Biochemist: The target is a bacterial CopZ zinc binding domain-containing protein: MKTFKNCTCCKSPWLTREDFLNDTSVELIGYQVNFSYLELGYFLFNHLDCESTIAIPADRFRDFYEGPVFSQRLTGTEFCQGLCKDFNQLDPCDRKCECAYVREIMQVIRTWPKSMQRLAQAAQG

The starting design is a 74-residue minibinder: QSYFFSKEEDYKNLQRLMEIFYKLRKGEDLDEDDKRFFIEFGEDLLKSEAAQHFFDDEEYDEYMEEFEEYLEKQ

In silico complex, binder last:
């Protein structure tokens, strides 16, 4: 079976996307947009245990957003906040822009509830 | 520092490689420039240091297989 992702530095596996998102050592730190193919833009995560960075295409989280997707490209106009120019920017975009949905996906990832059951089990052990 | 932030040119080549794989997976035809780039540089890019930071071993195996299948059909 194919894993969801393996760390490219230390080779640690995450068998599922939930395993990856539940891992307290994984932290969303950025987003690199691809304006030719928004699906190929990628999220950047720190892997804190090995002090490395992991890149995952944003398309692998596409199902986290079920709202409207807009066709307008506002980047470069006076109506754009410029968030996608800065890969470190994690804030949501409230404009009706083609890339706004990706920033909503980022909010789901940023606020992902880490597994409290794993932490509770470690505290009992 | 992370490779993703310090090697802009290597990043651009990997991005183009990813766009080519994306087109192929969707069944789109490559234009002649993309075909030449993919055939000429695809293997070296997949084996590059930049790719080692981006693709894990399973992803590398999958993309290398797709690349080799493309070459067999040319």
């Amino acid at each position: 079976m194919k894993t969801f992702k393996n760390c490219t530095c230390c080779k640690s596996p995450w068998l599922t996307r939930e395993d990856f998102l539940n891992d307290t050592s994984v932290e969303l730190i950025g987003y690199q947009v691809n304006f030719s193919y928004l699906e190929l833009g990628y999220f950047l995560f720190n892997h804190l245990d090995c002090e490395s960075t992991i890149a995952i295409p944003a398309d692998r989280f596409r199902d986290f957003y079920e709202g409207p997707v807009f066709s307008q490209r506002l980047t470069g106009t006076e109506f754009c906040q410029g968030l996608c120019k800065d890969f470190n920017q994690l804030d949501p975009c409230d404009r009706k822009c083609e890339c706004a949905y990706v920033r909503e996906i980022m909010q789901v990832i940023r606020t992902w509830p880490k597994s409290m059951q794993r932490l509770a089990q470690a505290a009992q052990g | 520092q992370s490779y993703f932030f310090s090697k802009e040119e290597d990043y651009k080549n990997l991005q183009r490689l990813m766009e080519i794989f994306y087109k192929l997976r969707k069944g789109e035809d490559l234009d002649e420039d993309d075909k030449r780039f993919f055939i000429e540089f695809g293997e070296d890019l997949l084996k590059s240091e930049a790719a080692q930071h981006f693709f894990d071993d399973e992803e590398y195996d999958e993309y290398m297989e797709e690349f080799e299948e493309y070459l067999e059909k040319q």

Where do they meet?

Structural biologist: The site runs across the target's strands, including Q32, Y42, T53 and A55. Binder helix 1 lies against target N34, Y37 and L40, while helices 3 and 4 and their connecting loop meet the target's N-terminal stretch. All structures and binding effects here are computed, not measured.

Biochemist: What does S2K+Y22H do?

Structural biologist: Binder S2, in the opening loop, touches target T53. Y22, in helix 1, rests against target Y37, E39 and L40 and hydrogen-bonds to E39. Predicted affinity falls. Binder K2 shifts to target S52 and H22 keeps the tyrosine's contacts, so neither change is clearly responsible.

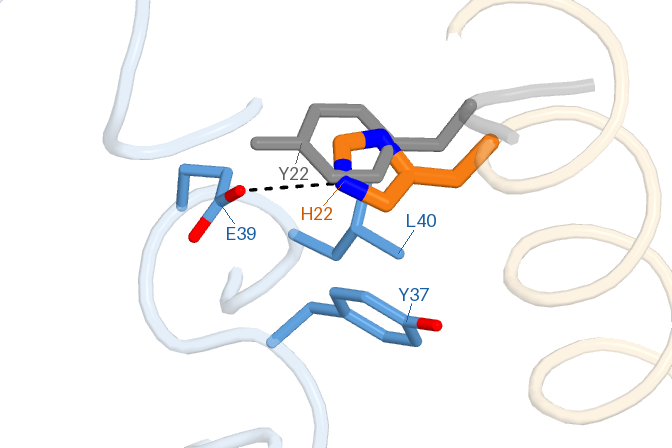
Y22H is shown with the old side chain gray, the new one orange, and target Y37, E39 and L40 blue. In every panel, a dashed line is a polar contact in that particular model; a bond that most other predictions lack is treated as absent in the text.

Biochemist: And F54Y+E58Q?

Structural biologist: F54, in helix 3, sits against target Y42 and A55, with a backbone hydrogen bond to K5. E58, in helix 4, touches target K2 and hydrogen-bonds to T3. Predicted binding is much stronger, and this becomes the working design.

Both new residues keep those contacts, and Y54 adds packing and a hydrogen bond with target Q32. Binder Y11 and Q15 gain bonds to the target backbone, although D57 loses its salt bridge to target K11. The added hydroxyl plausibly suits Q32's amide, but the two changes share the credit.

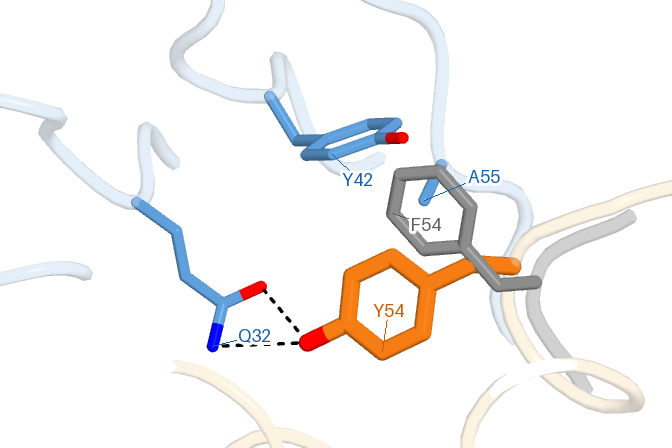
F54Y is shown with target Q32, Y42 and A55.

Biochemist: What about Y54S?

Structural biologist: This replaces the ring lying against target Q32, Y42 and A55, and is predicted to weaken binding. Serine keeps the backbone bond to target K5 and touches Y42, but loses Q32 and A55. A hydroxyl on so short a side chain probably cannot span the patch.

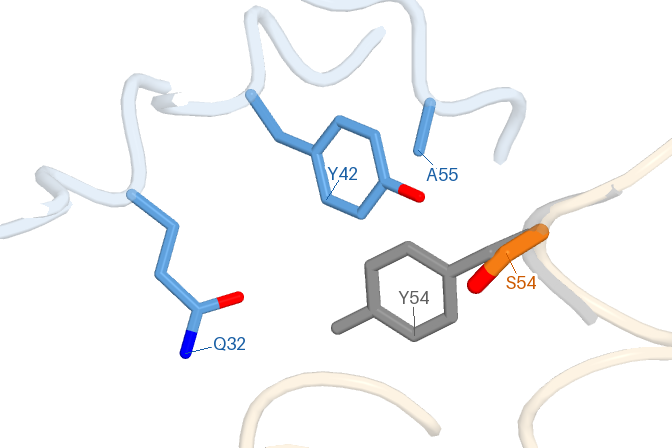
Y54S is shown with target Q32, Y42 and A55.

Biochemist: How does D56Q fare?

Structural biologist: D56, in the loop before helix 4, touches target N6 and hydrogen-bonds to its backbone. Predicted affinity falls sharply. No reliable pose emerges, so I can only suggest that a longer, neutral side chain fits that backbone poorly.

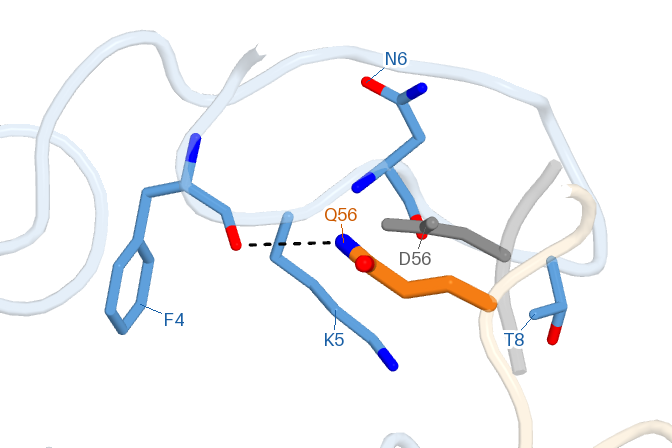
D56Q is shown with target F4, K5, N6 and T8.

Biochemist: And F5Y+D56R?

Structural biologist: F5, in the opening loop, has no steady partner in the working design, while D56 holds target N6. Predicted binding is far weaker, and the binder cannot be placed with confidence. Reversing the charge at 56 is a reasonable suspect, but F5Y may contribute.

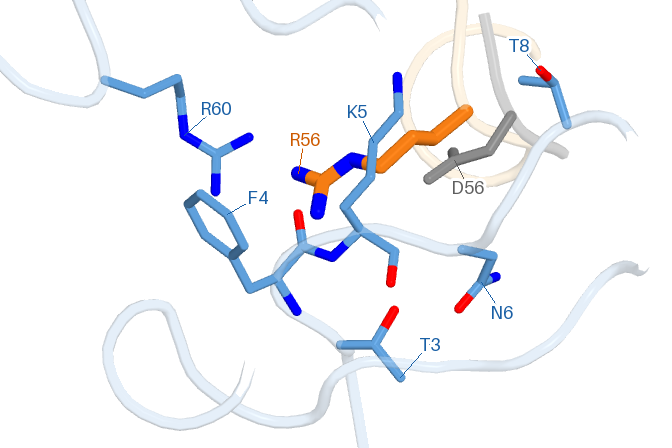
D56R, laid onto the earlier design's pose, is shown with target T3, K5, N6 and R60.

Biochemist: What happens with Y22L?

Structural biologist: Y22 contacts target Y37 and L40 and hydrogen-bonds to E39. Predicted affinity holds about level. Leucine retains Y37 and L40 but gives up E39, while binder Q15 finds new hydrogen bonds. Hydrophobic contact may suffice here, though the working design keeps Y22.

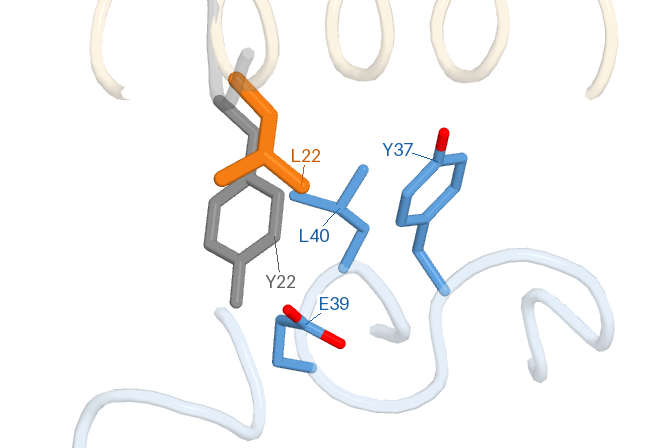
Y22L is shown with target Y37, E39 and L40.

Biochemist: What about D56N+Q58E?

Structural biologist: D56 bonds to the backbone of target N6, and Q58 to both the side chain and backbone of target T3. The pair is predicted to weaken binding greatly. N56 still touches target N6 without the bond, and E58 trades its hydrogen bonds for a salt bridge to target K2. Either loss could matter.

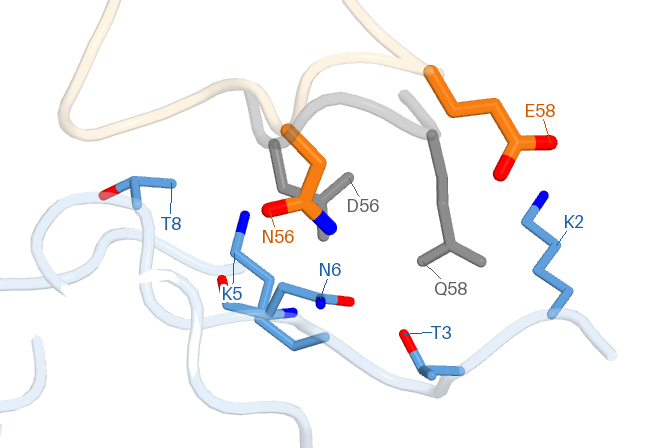
D56N+Q58E is shown with target K2, T3, K5, N6 and T8.

Biochemist: And D56N alone?

Structural biologist: The carboxylate facing target N6 becomes a similarly sized amide. Predicted affinity falls steeply, with no dependable pose. Every replacement tried here removes the negative charge, so I infer that it matters, perhaps because a carboxylate accepts a backbone hydrogen bond well and complements nearby target K5.

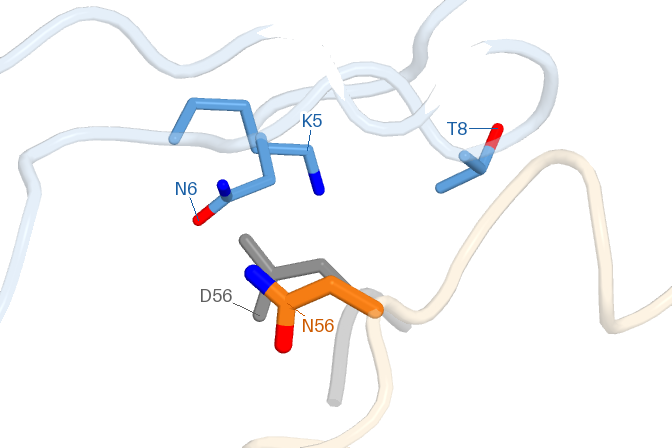
D56N is shown with target K5, N6 and T8.

Biochemist: What does Q15A do?

Structural biologist: Q15, in helix 1, touches target N34 and bonds to the backbone of V33. Predicted binding is essentially unchanged. Alanine only grazes N34, suggesting that the hydrogen bond adds little, as often happens when water can substitute.

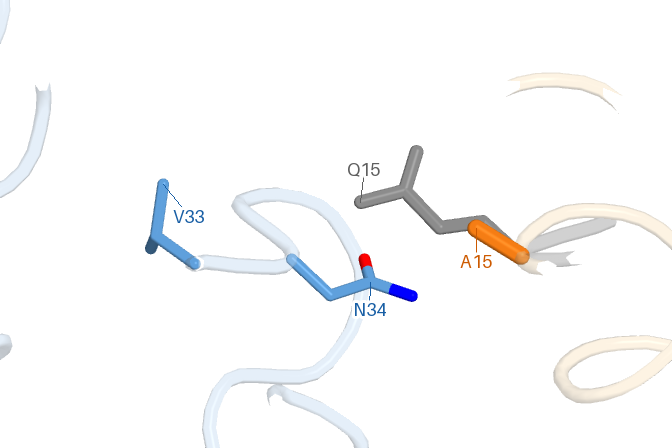
Q15A is shown with target V33 and N34.

Biochemist: How about E19Q+E59G?

Structural biologist: E19, in helix 1, hydrogen-bonds to target N34 and touches Y37. E59, in helix 4, forms a salt bridge with target K5. This variant's predicted binding is much weaker, and its placement is uncertain. Glycine cannot make the salt bridge and may loosen the helix, but its effect cannot be separated from that of E19Q.

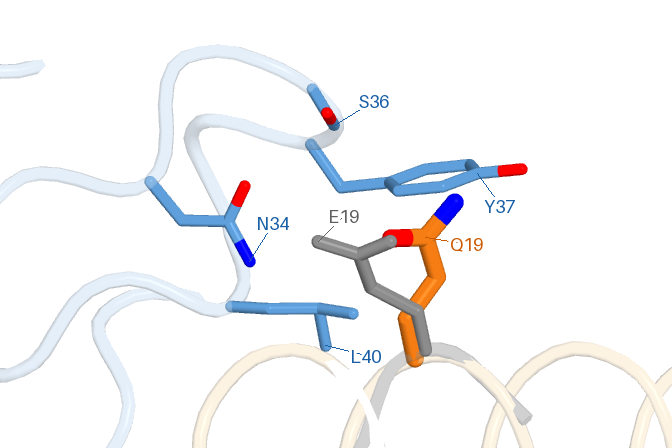
E19Q, laid onto the earlier design's pose, is shown with target N34, S36, Y37 and L40.

Biochemist: And Y11M?

Structural biologist: Y11, in helix 1, lies against target Q32 and Y42 and bonds to the backbone of Q32 and V33. Predicted affinity stays about the same. Methionine merely brushes Q32, so the tyrosine's contacts appear dispensable, though Y11 stays in the working design.

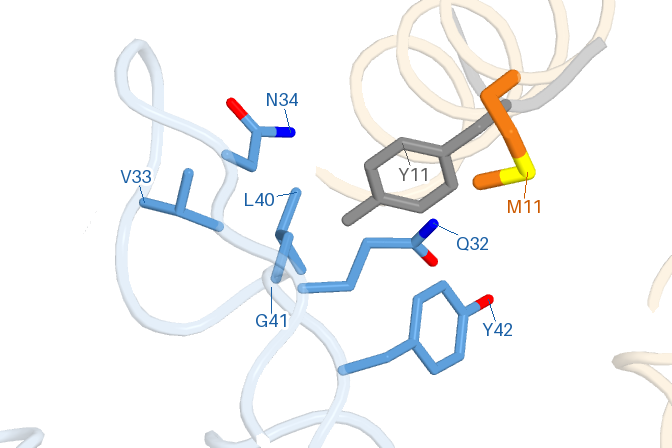
Y11M is shown with target Q32, V33 and Y42.

Biochemist: What about Q52E?

Structural biologist: Q52, in helix 3, hardly reaches target T8. There is no appreciable shift in predicted binding. Glutamate is just as peripheral, which probably leaves its charge without a partner.

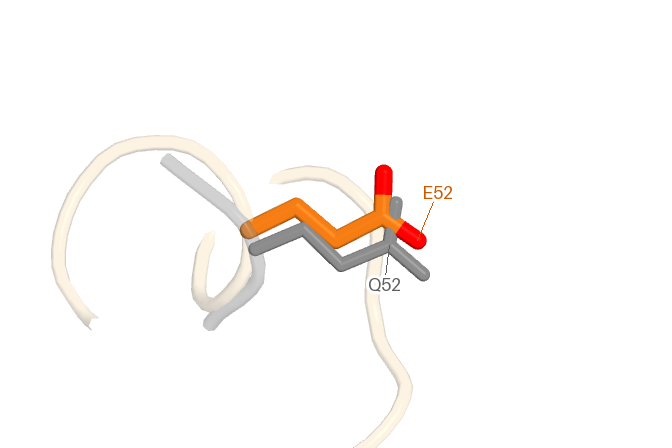
Q52E is shown with no target residue close enough to draw.

Biochemist: How does F4G+E19V fare?

Structural biologist: Binder F4, in the opening loop, rests on target Q32, L44 and T53, while E19 bonds to target N34 and touches Y37. Predicted affinity is little changed, and neither change is kept. Glycine makes no steady contact, and valine sits against target Y37 and L40. Either both old side chains are dispensable, or valine's hydrophobic packing offsets a loss.

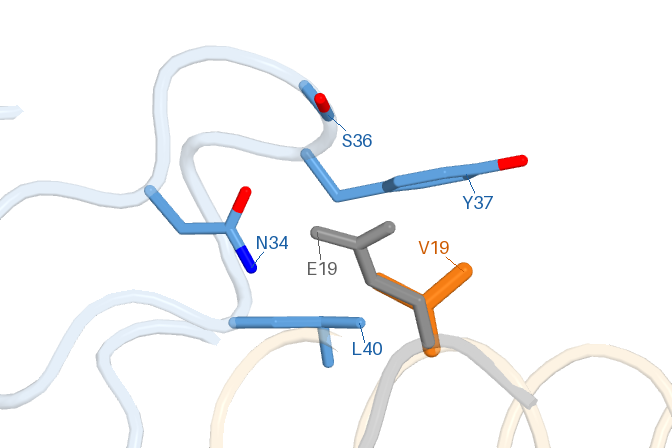
E19V is shown with target N34, S36, Y37 and L40.

Biochemist: And F5I?

Structural biologist: Binder F5 has no consistent contact with the target. The change is predicted to strengthen binding, and it joins the working design. Isoleucine nestles against target Q32 and F87. Binder F4 leaves target L44, and Q15 switches its hydrogen bonding from target V33 to N34 and the L40 backbone. A compact, branched side chain may fit here more readily than a flat ring.

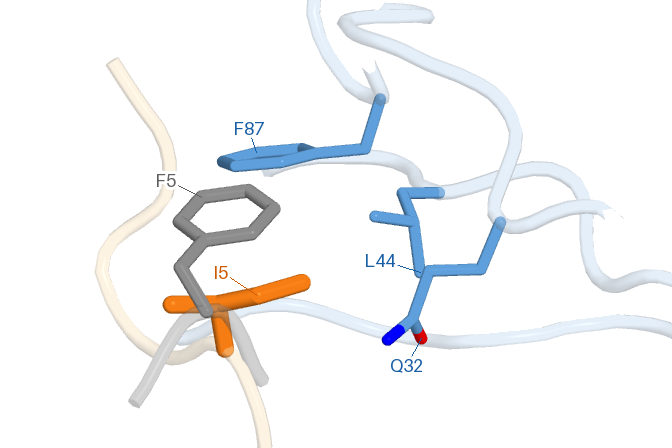
F5I is shown with target Q32, L44 and F87.

Biochemist: What does F4Y do?

Structural biologist: Binder F4 now makes only a backbone hydrogen bond to target T53. Predicted binding is much the same, so F4 stays. Tyrosine keeps that bond, and its hydroxyl apparently finds nothing to add.

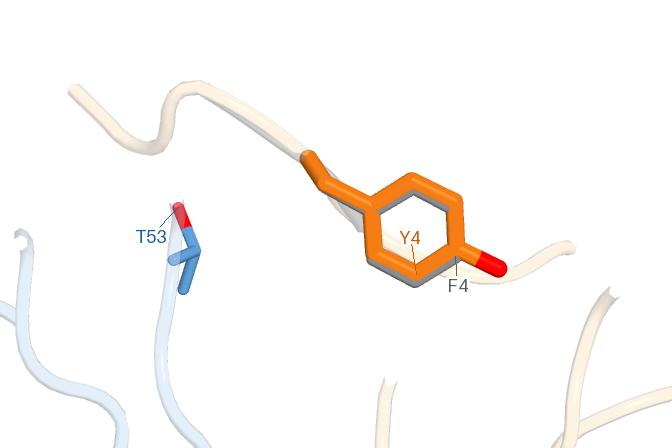
F4Y is shown with target T53.

Biochemist: How about Y11K?

Structural biologist: Y11 still touches target Q32 and Y42 and bonds to the Q32 backbone. Predicted affinity falls. Lysine scarcely reaches Q32, and binder Q1 and Y3 lose backbone bonds to target N46 and T53. Methionine shed the ring's contacts without penalty, so the charge or the disturbed loop is the likelier cause, although that comparison predates F5I.

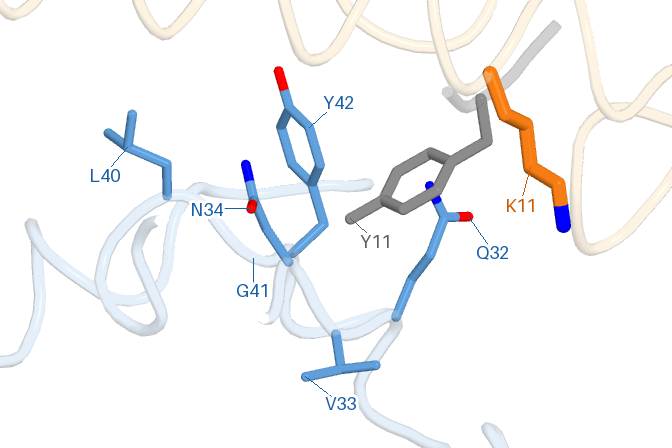
Y11K is shown with target Q32, V33 and Y42.

Biochemist: And F4W?

Structural biologist: Binder F4 holds target T53 through its backbone. Tryptophan is predicted to weaken binding. It adds packing and a hydrogen bond at T53, but binder Q1 and Y3 lose their backbone bonds and I5 leaves target Q32. The bulky ring may gain its contacts at its neighbours' expense.

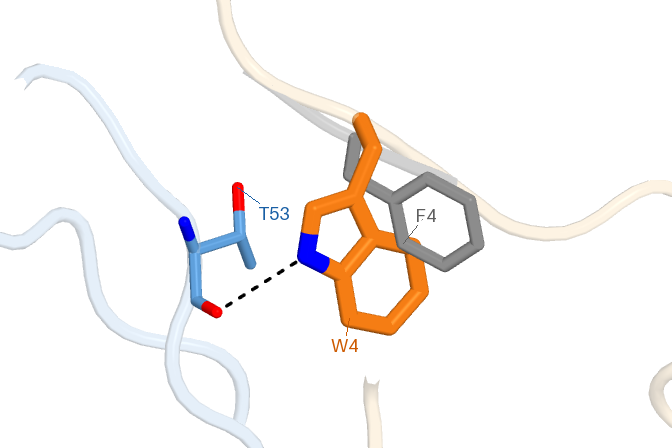
F4W is shown with target T53.

Biochemist: Which design comes out best overall?

Structural biologist: The one carrying F5I+F54Y+E58Q, with predicted binding far stronger than at the start: QSYFISKEEDYKNLQRLMEIFYKLRKGEDLDEDDKRFFIEFGEDLLKSEAAQHYFDDQEYDEYMEEFEEYLEKQ

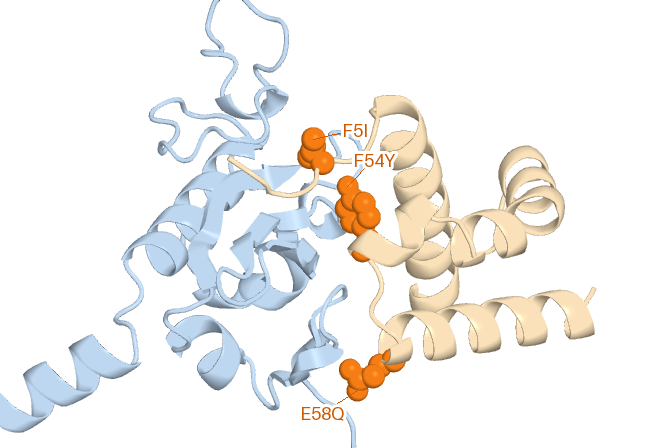
The final complex is shown with the target pale blue, the binder pale orange, and the side chains changed by F5I+F54Y+E58Q as orange spheres.

Biochemist: So what does this target want from a binder?

Structural biologist: The predictions most clearly favor aspartate at binder position 56, against the backbone of target N6. They also favor tyrosine at 54, spanning target Q32, Y42 and A55, and isoleucine at 5, against target Q32 and F87. Binder Q58 beside target T3 and E59 beside target K5 are sensible to retain, though neither is tested alone.

Helix 1 is more forgiving, accepting methionine at 11, alanine at 15 or leucine at 22. The predictions argue against replacing D56 even with asparagine, shrinking 54 to serine, or placing lysine at 11 or tryptophan at 4, and against the pairs S2K+Y22H and E19Q+E59G.